# A minibinder against a Trichinella HTH OST-type domain

A lone tryptophan ends the target's chain, just past a short strand that lies beside a helical surface. The target is an HTH OST-type domain-containing protein from Trichinella, possibly one domain of it, and the binder has 82 residues. All structures here are predicted, and each reported effect rests on a computed assessment of the interface, with nothing measured.

Target sequence: MHIYHSNPRSHNPLHQRVYAVLKSFPSGATEPEFISEFKLHIRYDVPFKSYGFASLKDFIASAPNLYEIKW

Starting binder: SLEAYMNRLFGNGPGVRLRLRRPAPFGRLEREEARAIAEALADHRRAMRAARSQAERERVFDEHIRRIYAIDDEFDRRRRAQ

Co-folded model of the target and the binder:
Amino acid sequence: MHIYHSNPRSHNPLHQRVYAVLKSFPSGATEPEFISEFKLHIRYDVPFKSYGFASLKDFIASAPNLYEIKW
Amino acid sequence: SLEAYMNRLFGNGPGVRLRLRRPAPFGRLEREEARAIAEALADHRRAMRAARSQAERERVFDEHIRRIYAIDDEFDRRRRAQ
């Protein structure tokens, strides 16, 4: 088994889906761009509220090992 | 509007971007990885257009996720081998 890089991979199904969609945006996506793309893939909104977050940005910020927010 | 124009021009306001944390720097291997991801996305979009139910859409998306992680694993391995 190969040793992966130090960035931990999420076993959370929502993180897996968000990660895969963000792969489509090598320079990053604005929140509207991301929401639109996510809907194109699965036909429903990102369910961050059912995971206990008030906003998509809060969800993203909760996993700084996977994502970053660029200003 | 003026606000929207200024935001696009200068990247302020709603120009805040969400992106994956990723290693620096870019070279040939990173370009090859980007091509693999673009191909995976094109295949995924075709499969999603063909999907006829929500259950099928979820299967198509799960397959895409597995493919994205497989690409990550392959290129992580190749980067370590350099």
């Amino acid at each position: 088994m190969h040793i992966y890089h130090s960035n931990p991979r999420s076993h959370n199904p929502l993180h897996q889906r968000v990660y895969a969609v963000l792969k489509s945006f090598p320079s990053g996506a604005t929140e509207p761009e991301f929401i639109s793309e996510f809907k194109l893939h699965i036909r429903y909104d990102v369910p961050f509220k059912s995971y206990g977050f008030a906003s998509l940005k809060d969800f993203i910020a909760s996993a700084p090992n996977l994502y970053e927010i660029k200003w | 509007s003026l606000e929207a124009y200024m935001n696009r021009l200068f990247g302020n306001g709603p120009g805040v971007r969400l992106r994956l944390r990723r290693p620096a720097p870019f070279g040939r291997l990173e370009r090859e990885e980007a091509r693999a991801i673009a191909e995976a996305l094109a295949d995924h979009r075709r499969a999603m257009r063909a999907a006829r139910s929500q259950a099928e859409r979820e299967r198509v998306f799960d397959e895409h996720i597995r493919r994205i992680y497989a690409i990550d694993d392959e290129f992580d391995r190749r980067r370590r081998a350099q």

In the starting model, binder Val16 rests on that tryptophan, target Trp71. Binder residues 17 to 20 form a strand that pairs with the target's backbone, while the binder's second and third helices cover the target helix bearing Arg17, Tyr19 and Lys23 and reach over to target His41 and Ile42. Each step makes one or more substitutions in the baseline, the best binder so far.

## The third helix at target Tyr19

Step 1 makes Y69F, which is favored by the calculation. In the binder's third helix, Tyr69 lies against target Arg9, Gln16 and Tyr19. Phenylalanine keeps these neighbors and adds target Asn7 and Pro8, and binder Asp72 gains a hydrogen bond to that asparagine. The ring probably settles more easily without a hydroxyl to accommodate. Y69F enters the baseline.

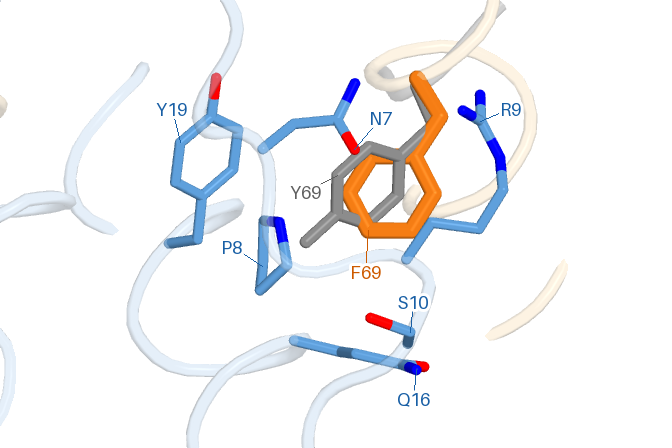
Y69F among target Asn7, Pro8, Arg9, Gln16 and Tyr19, with the old side chain gray, the new one orange and target residues blue. These views use one predicted model apiece and draw its polar contacts as dashes; the text counts only contacts that most of the models share.

## The binder's strand

Step 2, L18R, is strongly disfavored. Binder Leu18 touches target Leu56 and makes a backbone hydrogen bond with target Ala29. Arginine holds no steady contact, the pose shifts, and binder Val16 leaves target Trp71. A charged side chain seems a poor match for this nonpolar spot.

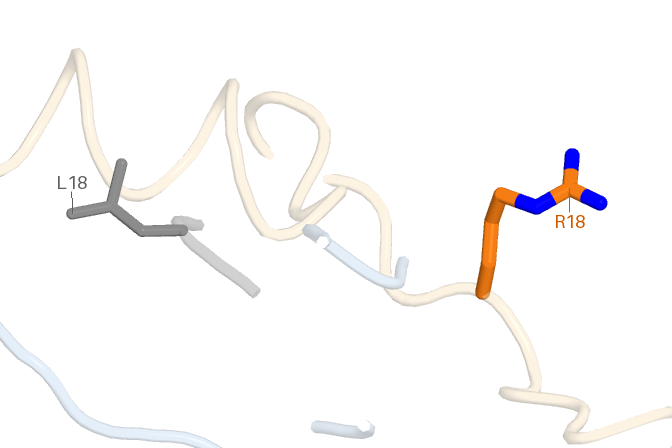
L18R, with the old binder laid onto the new pose and no target residue near enough to draw.

Step 3 combines F10K and R19W, and the prediction is essentially unchanged. Neither residue at binder loop position 10 engages the target steadily. Trp19 gives up the arginine's salt bridge to target Glu68, but keeps the backbone bond to it and spreads over target Ser27 and Gly28. That salt bridge therefore looks replaceable. The baseline stays as it is.

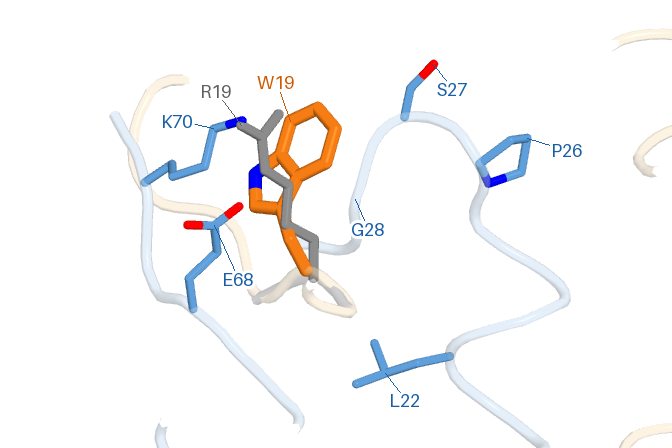
R19W beside target Ser27, Gly28, Glu68 and Lys70.

With R17Q, L18F and I65D, step 4 is expected to be a far weaker binder. No reliable pose emerges, so the new contacts cannot be read. The substitutions remove binder Arg17's salt bridge to target Glu33, enlarge Leu18, and put a charge where Ile65 meets target Gln16 and Arg17. Any of these could be responsible.

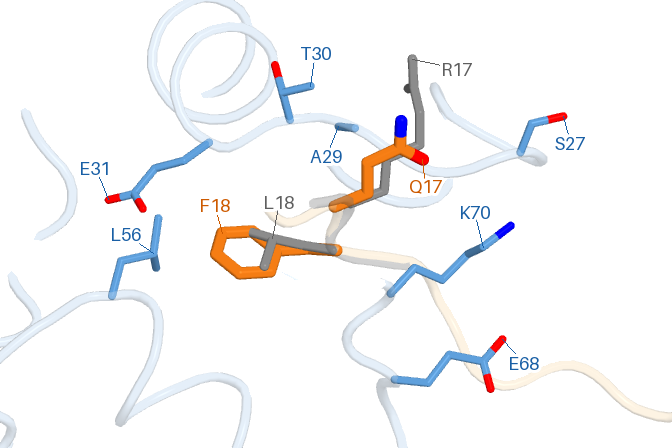
L18F and R17Q near target Ala29, Thr30, Glu31, Leu56 and Lys70.

Step 5 pairs G15N with L20K, and the calculation disfavors it heavily. Binder Leu20 nestles among target Tyr19, Leu22, Lys23 and Tyr67, whereas lysine finds no lasting partner. The pose shifts, and binder Asn15 takes up the backbone bond to target Lys70 previously made by binder Arg17. The strand appears to slip out of register, perhaps to avoid burying the new charge.

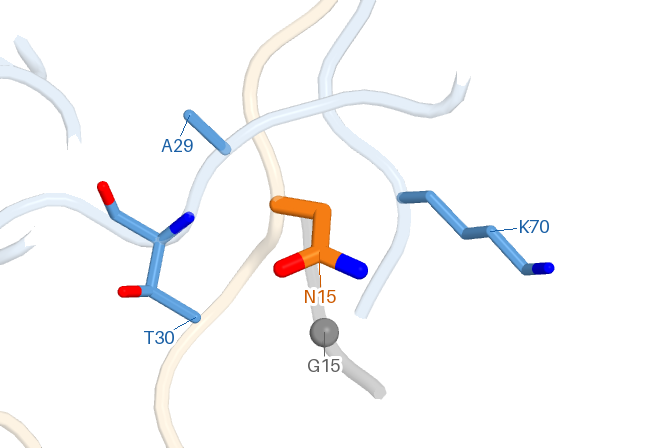
G15N by target Ala29, Thr30 and Lys70, with the old binder laid onto the new pose.

## Along the third helix

Step 6 brings P23I, E58N and F61A, giving a much weaker predicted binder. Binder loop position 23 has no steady contact either way. Binder Phe61 spans target Arg17, Val21, His41 and Ile42, and Glu58 forms a salt bridge with that arginine; neither replacement keeps these contacts. Losing both a large nonpolar surface and a charge pair plausibly loosens this end of the helix.

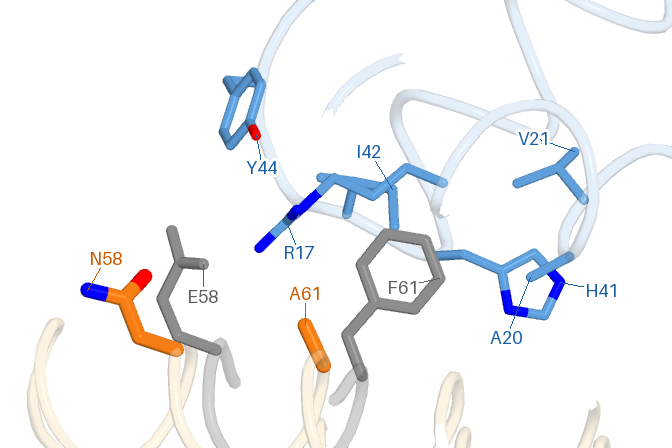
F61A and E58N facing target Arg17, Val21, His41 and Ile42.

In step 7, R8S, R19G and F69N are disfavored by a wide margin. Binder position 8 has no steady partner before or after. Gly19 retains only the backbone bond to target Glu68, and Asn69 trades the ring's broad contact for a hydrogen bond to target Arg9. Both changes strip away side-chain surface, though their shares cannot be separated.

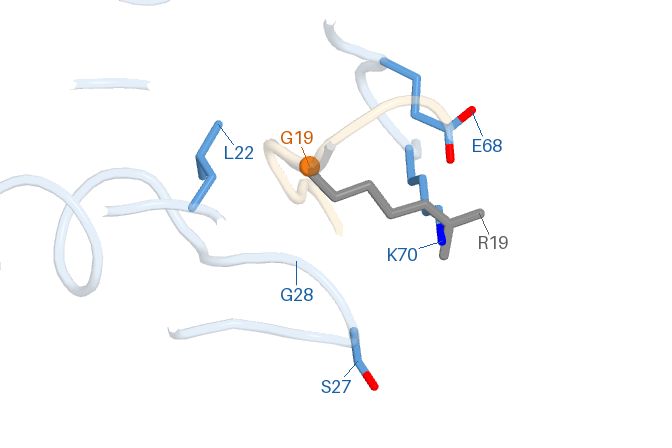
R19G next to target Ser27, Gly28, Glu68 and Lys70.

E58G and I65L make up step 8, which is also expected to bind far more weakly. Gly58 loses the salt bridge to target Arg17, and Leu65 touches that arginine but no longer target Gln16. Nearby, binder Met48, Gln54 and Arg57 lose their hold on target residues 41 to 43. Glycine's flexibility may unsettle the helix as well.

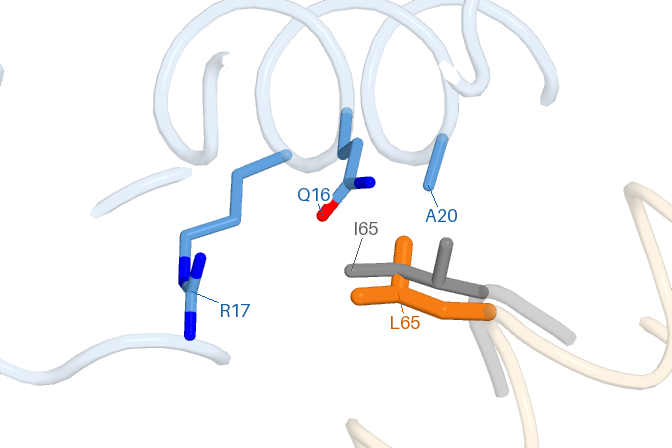
I65L against target Gln16, Arg17 and Ala20.

## The strand's end and the flanking loops

Step 9 introduces L20P, R21K and D76E, and the calculation strongly disfavors the set. Binder Pro20 loses target Tyr67, Lys21 lacks the arginine's salt bridge to target Glu68, and Glu76 drops a marginal contact with target His5. Proline is a reasonable suspect because its ring constrains the strand's backbone, but it is not tested alone.

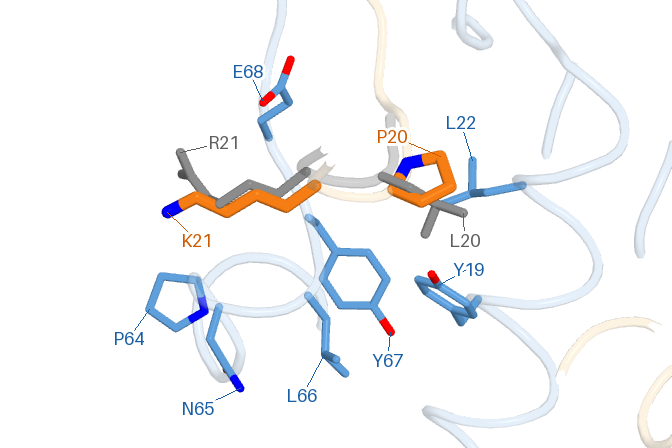
R21K and L20P near target Tyr19, Leu22 and residues 64 to 68.

Step 10 tries R22F and is neither favored nor disfavored. In the binder loop after the strand, Arg22 only grazes target Pro26, while phenylalanine reaches target His5. This peripheral contact brings no evident benefit, and the baseline keeps its arginine.

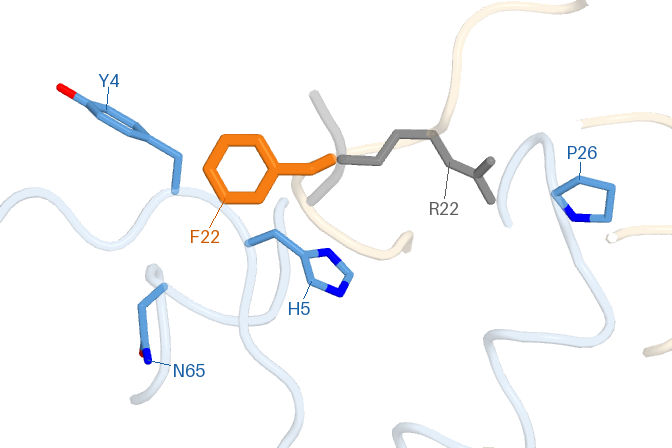
R22F with target Tyr4, His5, Pro26 and Asn65.

Step 11 joins G13Y, R21K and I37A, and the result is expected to be a stronger binder. Binder Tyr13 reaches target Trp71, which glycine does not. Lys21 gives up the salt bridge but lies along target residues 65 to 68, and Ala37, in the second helix, still touches target Lys23. The binder's first helix also gains contacts with target Ile60, Ala61 and Ile69. The wider interface may explain the gain, although no single substitution can claim it. All three are carried forward.

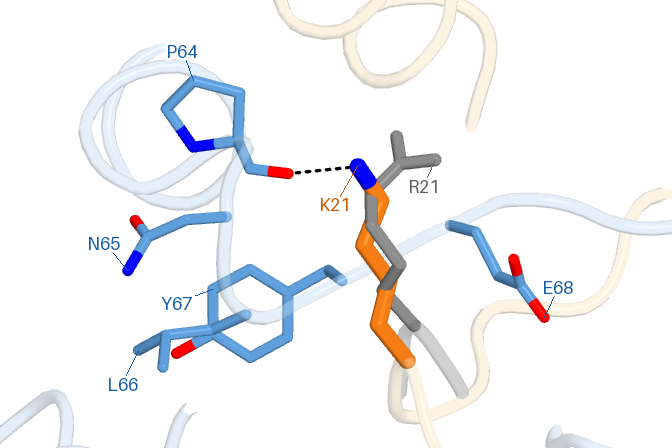
R21K alongside target Pro64, Asn65, Leu66, Tyr67 and Glu68.

Step 12 makes two reversions, K21R and F69Y, and is disfavored. Binder Arg21 recovers its salt bridge to target Glu68, but Tyr69 loses target Pro8 and Gln16, and the first helix exchanges its new contacts for others. This agrees with the preference for phenylalanine in step 1, while leaving the arginine's contribution open.

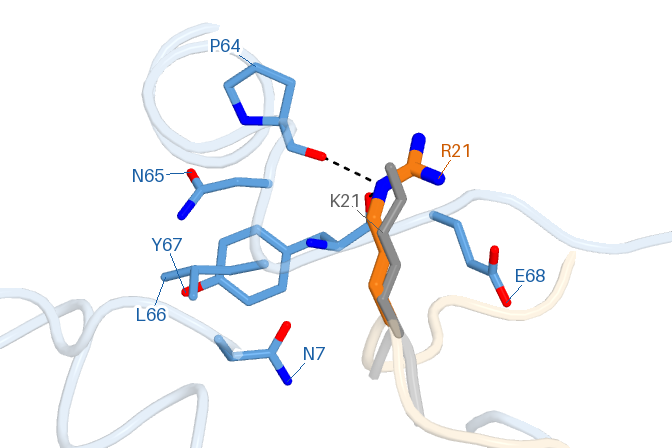
K21R near target Asn7 and residues 64 to 68.

## Around target Ala20

Step 13, with R22Q and H64Y, is predicted to bind much more weakly. Binder Tyr64, in the third helix, rests on target Ala20 and hydrogen-bonds to its backbone, where histidine makes only slight contact. Gln22 removes a positive charge near target Lys23. Both changes look helpful locally, so they do not explain the result, though binder Arg19 and Pro25 do lose target Pro26.

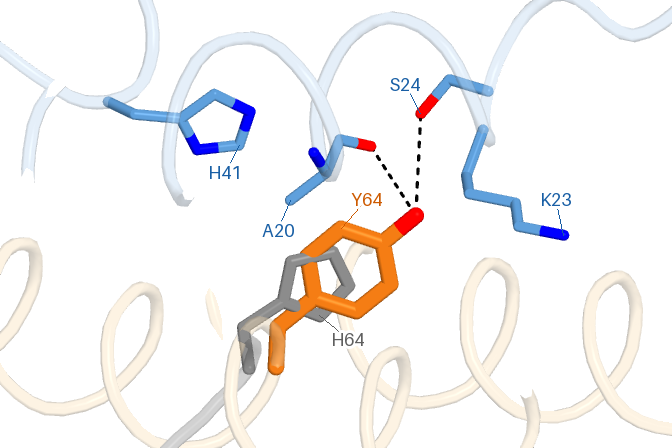
H64Y beside target Ala20, Lys23, Ser24 and His41.

Step 14 makes L20V and I65T, a pair the calculation favors. Binder Val20 keeps target Tyr19, Leu22 and Lys23 while releasing Tyr67. Thr65 stays on target Gln16 and meets Ala20 in place of Arg17. Elsewhere, binder Arg22 and Ala37 gain hydrogen bonds to target Pro26 and Ser24. Slightly smaller side chains may let the surfaces sit closer, and both join the baseline.

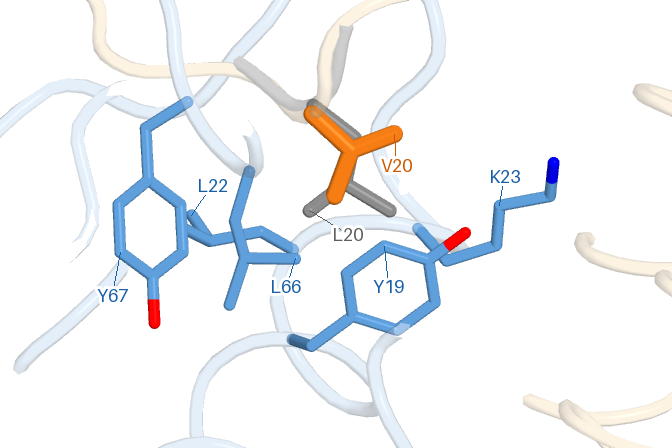
L20V among target Tyr19, Leu22, Lys23, Leu66 and Tyr67.

For step 15, K21A, D62R and T65Y yield a far weaker binder in the prediction. Ala21 keeps its backbone bond to target Leu66 but covers less surface. Replacing binder Asp62 with arginine breaks a salt bridge to target Arg17 and risks repulsion, while Tyr65 only brushes target Gln16 and Ala20. Each offers a possible cause.

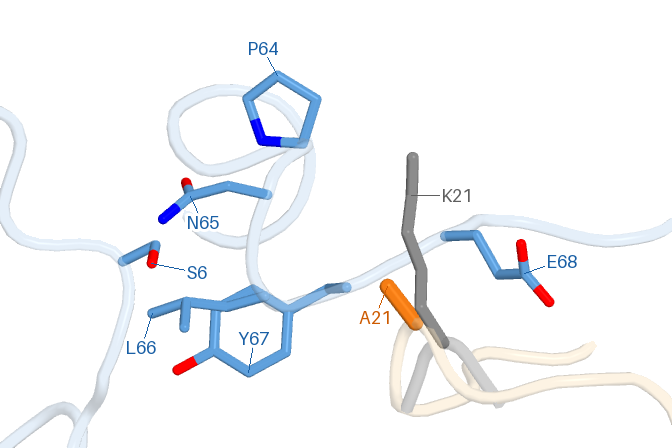
K21A by target Ser6 and residues 64 to 68.

## The strand and the patch at target Arg9

Step 16 combines R17M, K21R and F69M and is sharply disfavored. Binder Met17 preserves the backbone bond to target Lys70 but loses the salt bridge to target Glu33, and Met69 touches only target Tyr19. Binder Arg21 again pairs with target Glu68, which apparently cannot offset the losses.

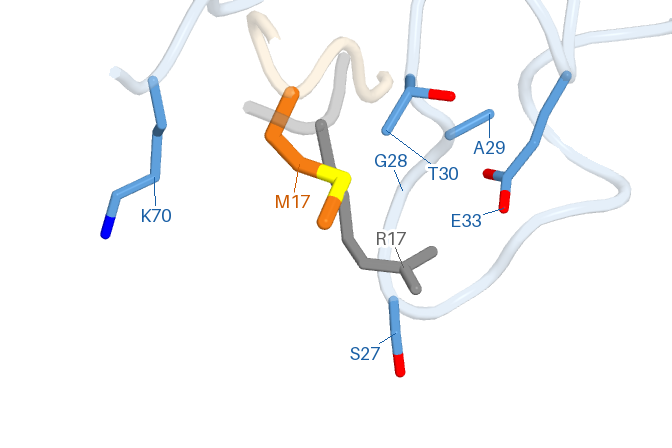
R17M near target Gly28, Ala29, Thr30, Glu33 and Lys70.

Step 17 tests F69I alone, and a much weaker binder is expected. Binder Phe69 covers target Pro8, Arg9, Gln16 and Tyr19, whereas isoleucine scarcely reaches the tyrosine. Contacts from the binder's first helix rearrange too. Being nonpolar is evidently insufficient here; the ring's reach and flat shape seem to matter.

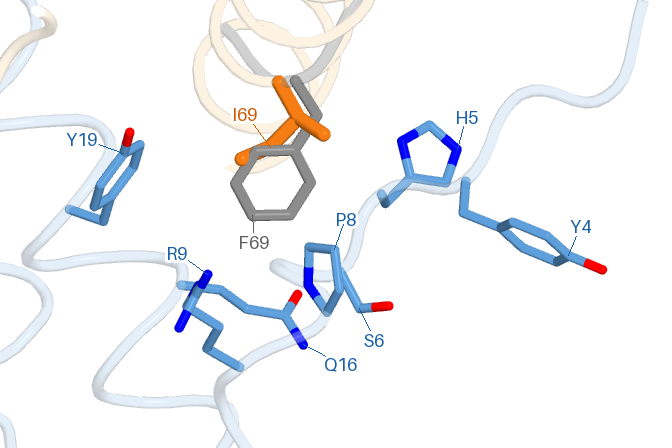
F69I with target Pro8, Arg9, Gln16 and Tyr19.

In step 18, L18P and R19F are heavily disfavored, and the model cannot place the binder with confidence. In the baseline, binder Leu18 sits against target Leu22, Ile60 and Tyr67 and shares a backbone bond with target Ala29. Proline has no backbone NH to donate and fits strands poorly. Since step 3 tolerates an aromatic at binder position 19, proline is the likelier cause.

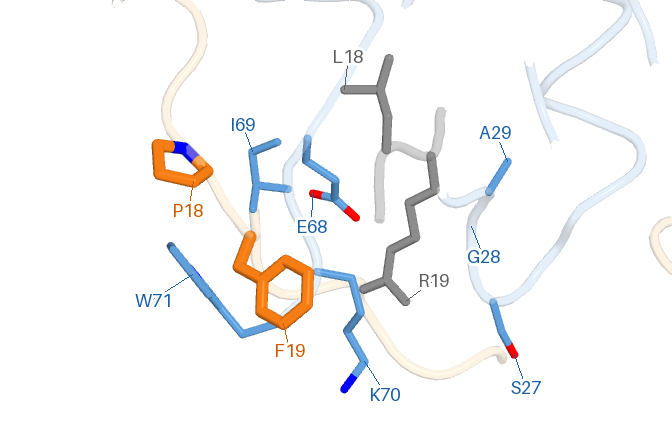
R19F and L18P near target Ala29, Glu68, Ile69 and Lys70, with the variant laid onto the earlier design's pose.

Step 19 makes D73E, which the calculation disfavors strongly. Binder Asp73, in the third helix, forms a salt bridge with target Arg9. Glutamate carries the same charge yet finds no steady contact, and the first helix loses contacts with target Ile60, Tyr67 and Trp71. The extra methylene may misplace the carboxylate, although that does not readily explain the distant changes.

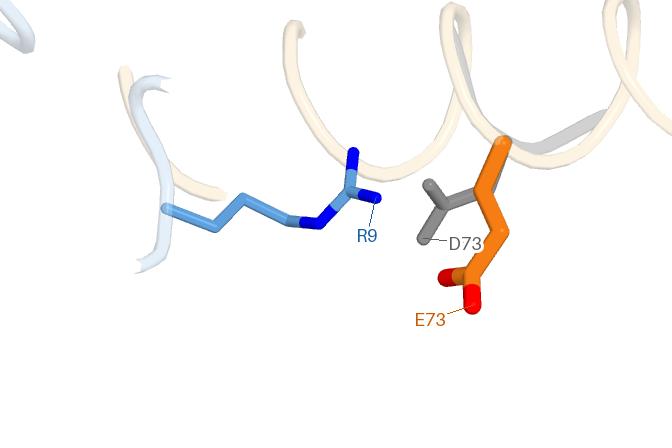
D73E and target Arg9.

## The whole interface

The best design is the baseline from step 14, carrying G13Y, L20V, R21K, I37A, I65T and Y69F. Its modelled interface is confident, and it is expected to be a far stronger binder than the starting design.

Final binder: SLEAYMNRLFGNYPGVRLRVKRPAPFGRLEREEARAAAEALADHRRAMRAARSQAERERVFDEHTRRIFAIDDEFDRRRRAQ

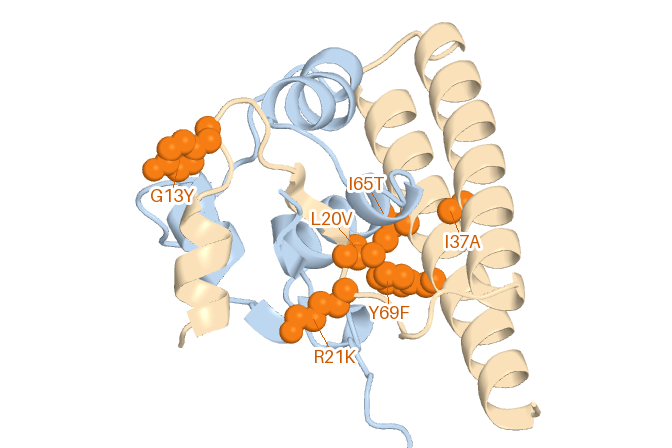
The final complex, with the target pale blue, the binder pale orange and side chains that differ from the start as orange spheres.

## What this target wants from a binder

The predictions favor a binder strand paired with the backbone of target Ala29, Glu68 and Lys70. Along it, they favor leucine at binder position 18 and a compact nonpolar side chain at 20, with Arg17 reaching target Glu33. Binder position 19 accepts arginine or tryptophan, and salt bridges to target Glu68 appear optional. Tyr13, Lys21 and Ala37 are favored as a group, with the tyrosine covering target Trp71.

On the binder's third helix, the clearest preferences are phenylalanine at 69, against target Pro8, Gln16 and Tyr19, and aspartate at 73, opposite target Arg9. Less directly, because they change only alongside other substitutions, the predictions support a large nonpolar ring at 61, acids at 58 and 62 facing target Arg17, and a small branched residue such as threonine at 65.

The calculation disfavors designs that put a positive charge or proline at binder position 18 or 20, remove the ring at 61 or 69, or drop the acids facing the target's arginines. Even a swap that preserves charge can be costly, so the length and shape of a side chain deserve as much attention as its chemical class.